The target is the archaeal protein translation factor SUI1 homolog.

Target sequence: MSNDDDLEDLLEELDEQRDLESSQQLLSIRTERRRYDKPVTIVEGFDLETSELESIASDLKSSIGTGGTVEDGRIELQGDHRDRVPDLLRDQGFDIQA

Starting binder sequence: SPGDLIDEISPLSVEFADLMAIAKKRITDPKLKTIKKDFDAAQDKEDAVPFKDPIPDEVADKKLAKAIVEMKSAIADLKALNKKYLN

Predicted complex (target, then binder):
Amino acid sequence: MSNDDDLEDLLEELDEQRDLESSQQLLSIRTERRRYDKPVTIVEGFDLETSELESIASDLKSSIGTGGTVEDGRIELQGDHRDRVPDLLRDQGFDIQA
Amino acid sequence: SPGDLIDEISPLSVEFADLMAIAKKRITDPKLKTIKKDFDAAQDKEDAVPFKDPIPDEVADKKLAKAIVEMKSAIADLKALNKKYLN
Repeated sequence: MSNDDDLEDLLEELDEQRDLESSQQLLSIRTERRRYDKPVTIVEGFDLETSELESIASDLKSSIGTGGTVEDGRIELQGDHRDRVPDLLRDQGFDIQA
Repeated sequence: SPGDLIDEISPLSVEFADLMAIAKKRITDPKLKTIKKDFDAAQDKEDAVPFKDPIPDEVADKKLAKAIVEMKSAIADLKALNKKYLN
């Protein structure tokens, strides 16, 4: 049964490494001008499934009071929110590129 | 124009978020969830305009005007709920 114990140790170590890498995703934030010349805040650098991104986007929209969507692994928010988005994402365990 | 209506919506979304942040700390009334759901549905209608395929401005104006009516209704309901419980 020592092989089963070694495998469980390896699987736990891989899970811990995955969690650490996910919690240290380096995100970048920029703005674009979109339809009707409106600013949009773009958050990139996630390594997450779309459903998890949709949950993060929903929390950001509710906290800021704005609209937004998830597109191609990015979170896109209506307006220029470079003043609030970094701290909101850091509170969720993400790291933000300067 | 759709740009003008989008500008009208922005402060409504901020106002709703501020009122909801206060309400959810102190209110457990199930109407709170219903009010949030109604506002979120209206926000989804507005999101279709700036983030989806281009649609004619006439169609966009109609969607945005409807979203504004629904957002204002949800804000009024939330204000009434806050007045009932928070004074």

All structures and effects described here are predictions from models, and none has been checked by experiment.

The first mutant changes Q to G at position 43, in helix 2 of the binder, where the glutamine rests against target G67. The modelled interaction gets much weaker than in the starting design, which remains the incumbent. G43 makes no lasting contact with the target. Removing the side chain probably uncovers the backbone at G67, and glycine may also loosen the helix.

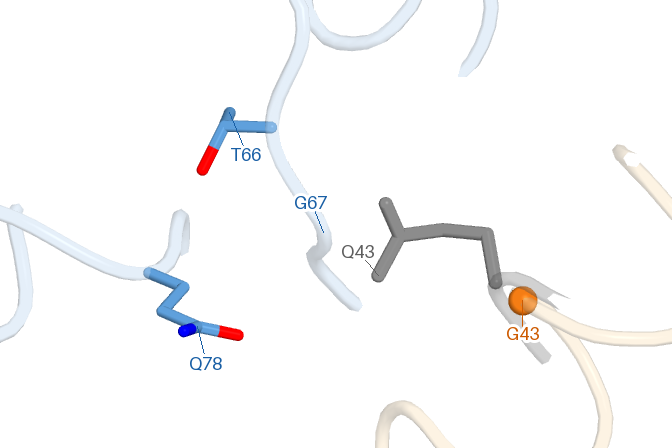
Q to G at position 43 near target T66, G67 and Q78, with the old side chain in gray, the new in orange and target residues in blue. Only one of the repeated predictions is pictured each time, with dashes for its possible hydrogen bonds; some don't hold up in repeat predictions, and the text doesn't count them.

The next mutant combines D to G at position 18, a helix 1 site with no stable target contact, and E to K at position 46, where the helix 2 glutamate hydrogen-bonds to target Q78. Computed binding goes down. K46 only grazes target G67 and Q78, although binder K52 gains a hydrogen bond to target T69. The charge reversal or the added flexibility in helix 1 could be responsible.

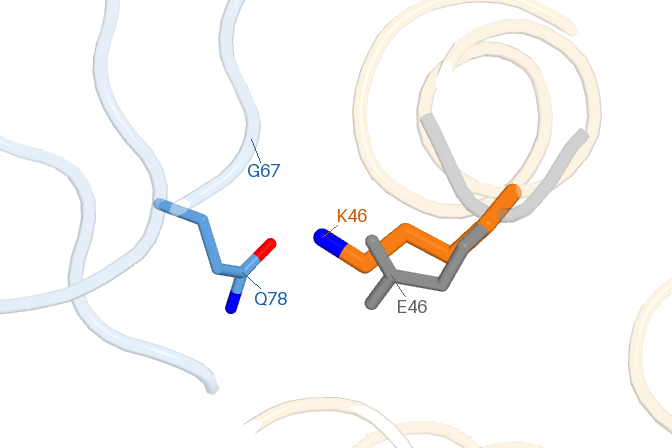
E to K at position 46, with target G67 and Q78.

F to H at position 39 alters a helix 2 residue that has no persistent contact with the target. The modelled interaction gets stronger, and this mutant becomes the incumbent. H39 makes no such contact either, and binder E46 loses its hydrogen bond to target Q78. The contacts do not explain the gain.

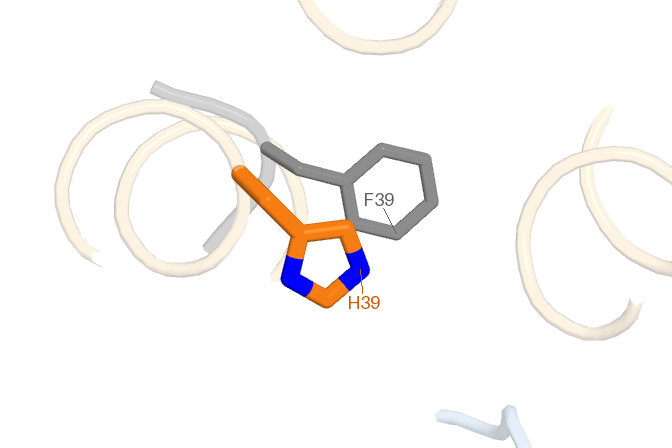
F to H at position 39, with no target residue near enough to be drawn.

G to A at position 3 is paired with V to I at position 49. Both original residues form backbone hydrogen bonds, G3 in helix 1 to target K38 and V49 in helix 2 to target R35. Computed binding goes down sharply. A3 keeps its bond and adds packing on target Y36, but I49 disengages, and binder F51 trades target G68 and E76 for R34. The extra bulk at either site may shift helix 2, at a cost that new polar contacts from binder D47 and D57 do not offset.

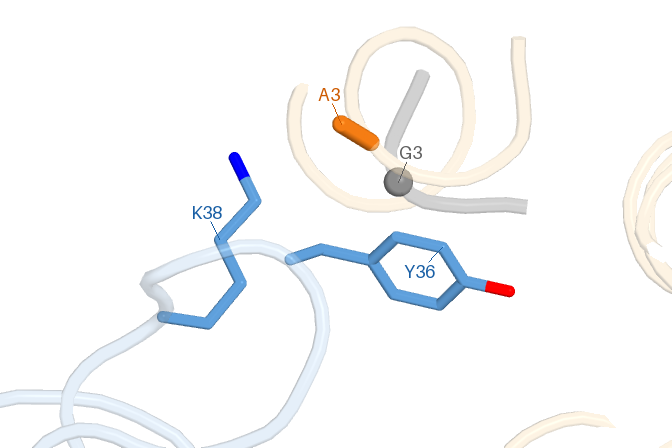
G to A at position 3, with target Y36 and K38.

P to E at position 54 replaces a loop proline that lies against target R35. The result is a weaker modelled interaction. Despite its complementary charge, E54 hardly reaches R35. Binder D57 gains a salt bridge to that arginine, but V49 loses its backbone bond to it, and S13 leaves target G65. The proline probably supplies both a packing surface and a stiff loop.

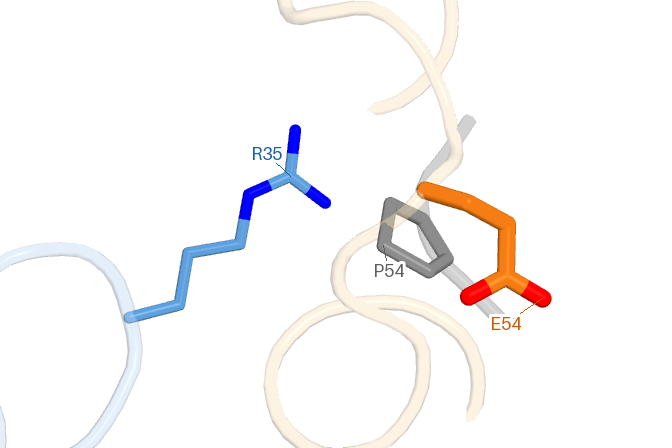
P to E at position 54, with target R35.

D to Y at position 47 removes a helix 2 aspartate that forms a salt bridge with target K61, packs on G67 and G68, and hydrogen-bonds to the G68 backbone. Computed binding goes down. Y47 covers target G67, G68, T69 and Q78 and hydrogen-bonds to E76, while binder D44 takes over the bridge to K61. However, binder F51 loses target G68, T69 and E76, which suggests that the two rings compete for one surface.

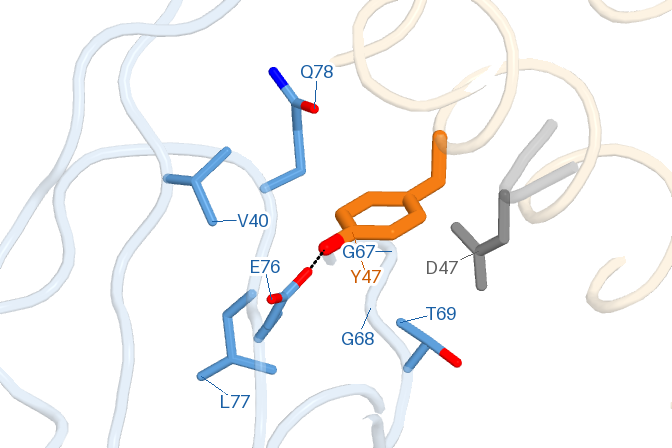
D to Y at position 47, with target residues including G67, G68, T69, E76 and Q78.

A to Y at position 17 enlarges a helix 1 residue that just brushes target S62, I64 and G65. The modelled interaction becomes far weaker. Y17 packs on target K61, S62 and G65, and helix 2 gains contacts with Q78, but binder S13 loses target G65 and binder V49 loses its bond to R35. The ring may wedge the binder out of position.

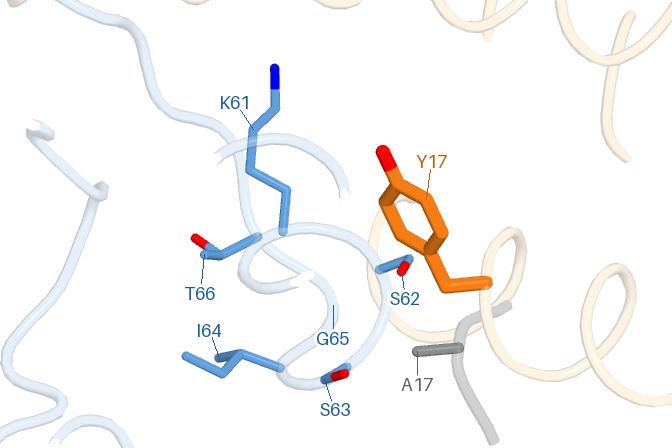
A to Y at position 17, with target K61 through T66.

V to W at position 14 changes another helix 1 residue, one in slight contact with target I64 and G65. Computed binding falls steeply. W14 packs on G65, and binder E46 and D57 gain polar contacts with target Q78 and R35, respectively. These additions do not account for the decline, though tryptophan may simply be too large beside this loop.

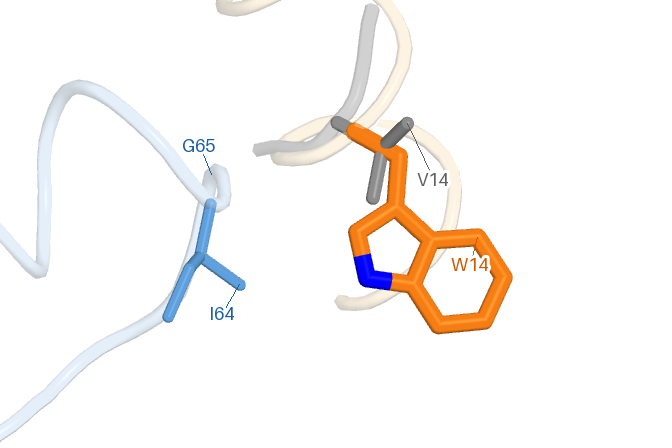
V to W at position 14, with target I64 and G65.

A to H at position 17 comes together with K to Y at position 52. The alanine lightly touches target S62, I64 and G65, and the loop lysine makes a backbone hydrogen bond to target R35. The modelled interaction weakens. H17 packs on S62 and G65, and binder S13 swaps packing for a hydrogen bond to the G65 backbone. Y52 loses hold of the target, as does the salt bridge from binder D47 to K61, and binder I6 leaves target Y36. Crowding at position 17 would fit the tyrosine result, but either mutation may contribute.

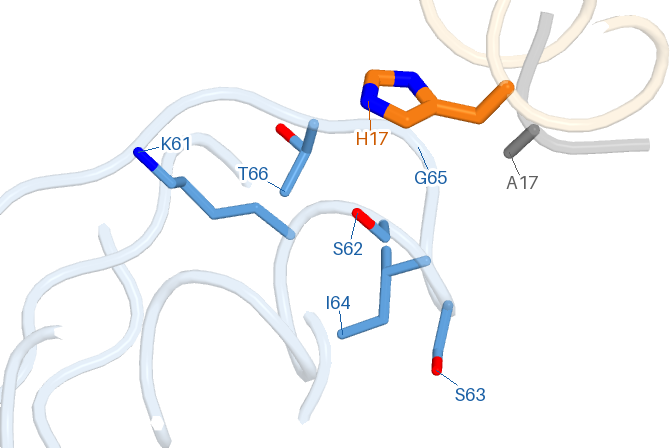
A to H at position 17, with target K61 through T66.

I to D at position 6 replaces a helix 1 isoleucine that packs on target Y36 and K38. A large drop in computed binding follows. D6 stays against K38 and forms a salt bridge with it, but no longer contacts Y36, and binder F51 loses target G68, T69 and E76. A charge pair appears to be a poor substitute for nonpolar contact with the tyrosine ring and the lysine's hydrocarbon stem.

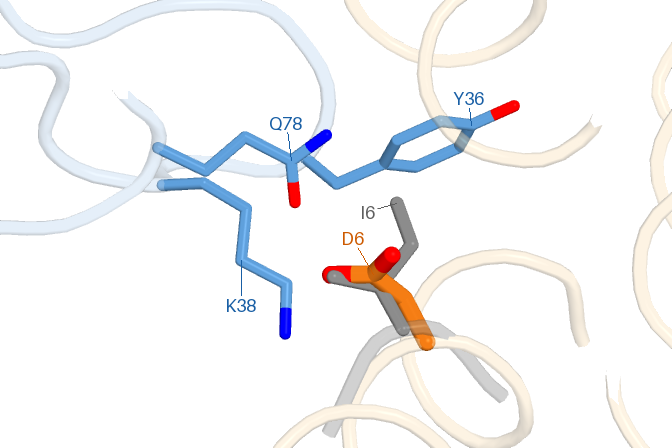
I to D at position 6, with target Y36, K38 and Q78.

D to Y at position 57 exchanges a helix 3 aspartate that hydrogen-bonds to target Y36. Computed binding is essentially unchanged, and the incumbent is kept. Y57 packs on Y36, as does binder V49, and binder I6 reaches target Q78. Packing seems to compensate for the missing hydrogen bond.

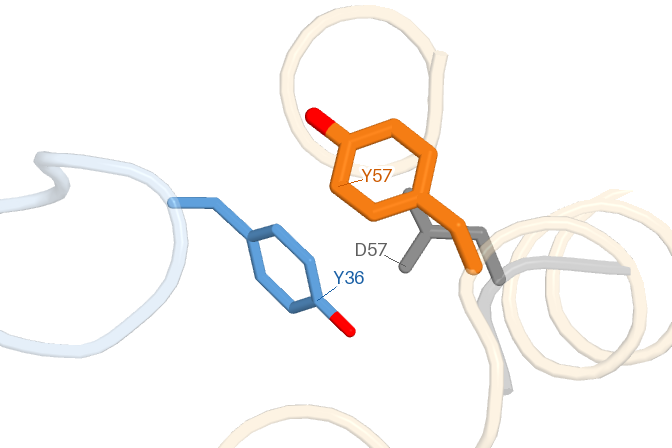
D to Y at position 57, with target Y36.

P to K at position 54 and D to S at position 57 replace the proline lying on target R35 and the aspartate bonded to target Y36. The modelled interaction gets weaker. K54 only skims R35, and S57 has marginal contact with R35 and Y36, although binder E46 regains its bond to target Q78. Since glutamate at position 54 also fares worse, loss of the proline is a plausible cause, but the serine may share the cost.

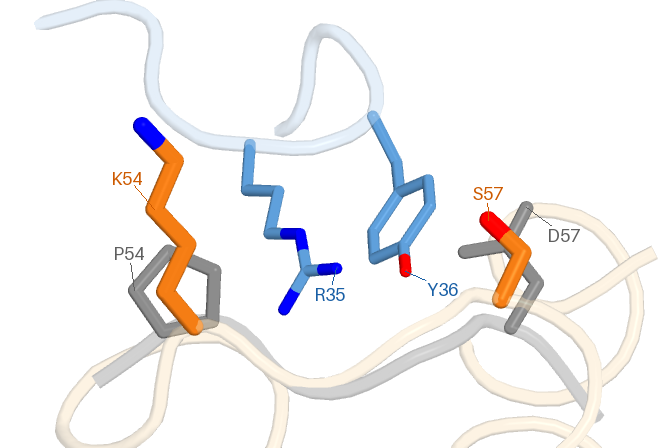
P to K at position 54 and D to S at position 57, with target R35 and Y36.

K to A at position 62 and A to V at position 67 alter helix 3 residues with no regular target contact. Computed binding goes up, and the new incumbent carries both mutations along with H39. Neither new residue engages the target. Elsewhere, binder D44 forms a salt bridge with target K61, D47 hydrogen-bonds to target Q78, and V49 packs on target Y36, while D57 loses its bond to Y36. An indirect adjustment of the binder's helices is a possible reason, and neither mutation can be credited alone.

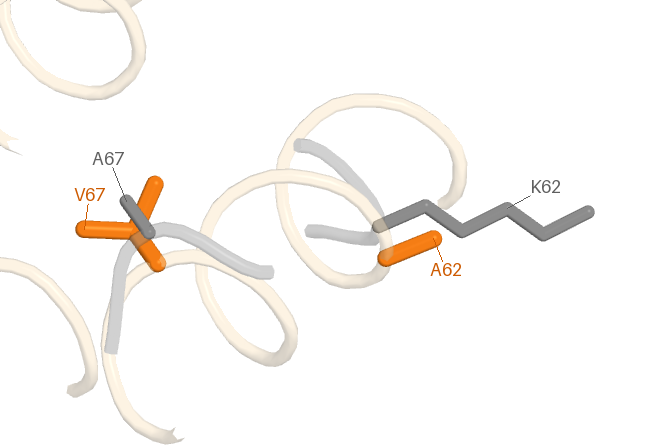
K to A at position 62 and A to V at position 67, with no target residue within drawing range.

P to F at position 2 is combined with D to H at position 47. The proline, at the start of helix 1, rests on target Y36, and the aspartate contacts target K61, G67, G68 and Q78. The modelled interaction is much weaker. No reliable placement of the binder emerges, so new contacts cannot be assigned. Losing the negative charge near K61 may matter, but an effect of the phenylalanine cannot be excluded.

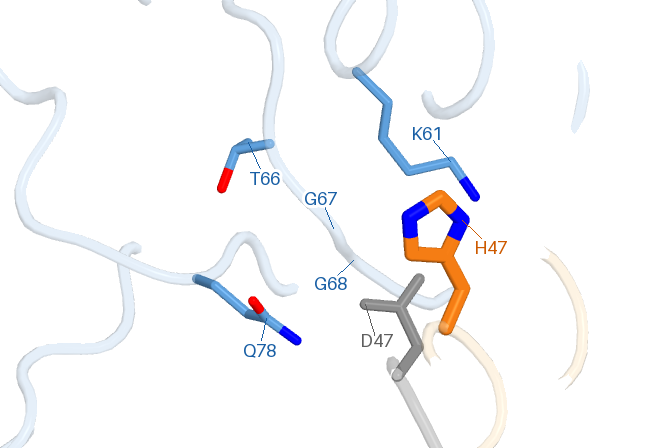
D to H at position 47, with target K61, T66, G67, G68 and Q78.

S to E at position 10 modifies a helix 1 residue in faint contact with target G65. Computed binding holds about level, and the incumbent stays. E10 makes the same faint contact, so the longer, charged side chain probably finds neither a partner nor an obstacle.

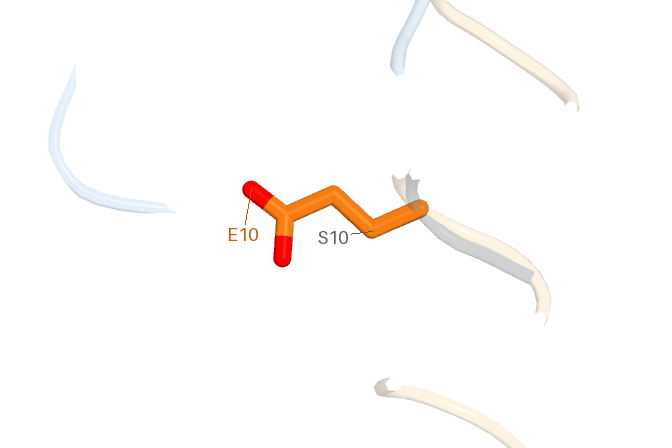
S to E at position 10, with no target residue close enough to appear.

D to G at position 47 accompanies D to W at position 53. D47 engages target K61, G67, G68 and Q78, whereas D53, in the loop, only grazes target R35. Computed binding goes down by a wide margin. G47 retains just a trace of contact with Q78. Binder W53 and I55 form backbone hydrogen bonds to R35 as K52 loses its own, and binder V49 and F51 lose target Y36 and E76, respectively. Removal of the aspartate's polar network is a likely cause, though the loop change may add to it.

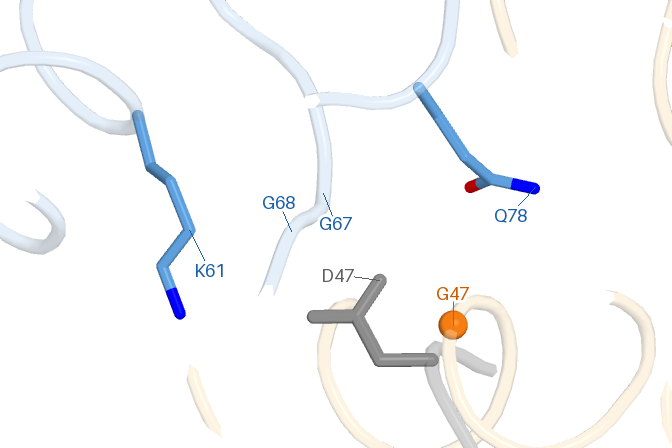
D to G at position 47, with target K61, G67, G68 and Q78.

F to I at position 51 replaces the helix 2 ring that spreads over target V40, G68, T69, E76 and Q78. The modelled interaction gets weaker. I51 keeps only Q78. Binder I55 and D57 gain polar contacts with target R35, but V49 loses R35 and Y36, and D47 loses its bond to Q78. A branched side chain apparently cannot cover these strands as a flat ring does.

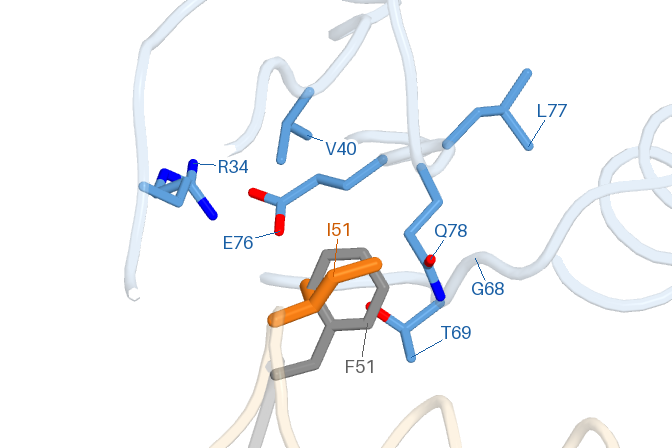
F to I at position 51, with target residues including V40, G68, T69, E76 and Q78.

The best design overall carries F to H at position 39, K to A at position 62 and A to V at position 67. Its computed binding is far above that of the starting design, and its interface is predicted with confidence.

Final binder sequence: SPGDLIDEISPLSVEFADLMAIAKKRITDPKLKTIKKDHDAAQDKEDAVPFKDPIPDEVADAKLAKVIVEMKSAIADLKALNKKYLN

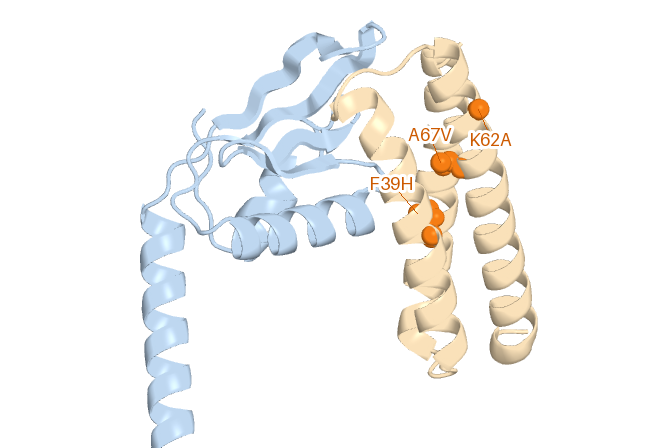
The final complex, with the target in pale blue, the binder in pale orange and the side chains that differ from the start as orange spheres.

Against this target, the predictions favor an interface centred on binder helix 2. Position 51 suits a flat aromatic ring over the target strands around V40, T69 and Q78. Position 47 suits a short acidic side chain that pairs with target K61 and hydrogen-bonds to the G68 backbone and Q78. Glutamine at position 43 covers target G67, and in the final model binder D44 and E46 also engage target K61 and Q78, respectively.

Around target R35, Y36 and K38, the predictions favor nonpolar packing from binder I6 and proline at position 54. The final design supports these with P2 and V49 on Y36, a salt bridge from D7 to K38, and backbone hydrogen bonds from G3 to K38 and from V49 and K52 to R35.

The models disfavor large rings at binder positions 14 and 17, glycine at 43, aspartate at 6, charged replacements at 54, and giving up the aspartate at 47. Position 10 tolerates glutamate, and position 57 tolerates tyrosine. Extra contacts alone do not raise computed binding: the predicted gains come from mutations away from the interface that leave its main side chains in place.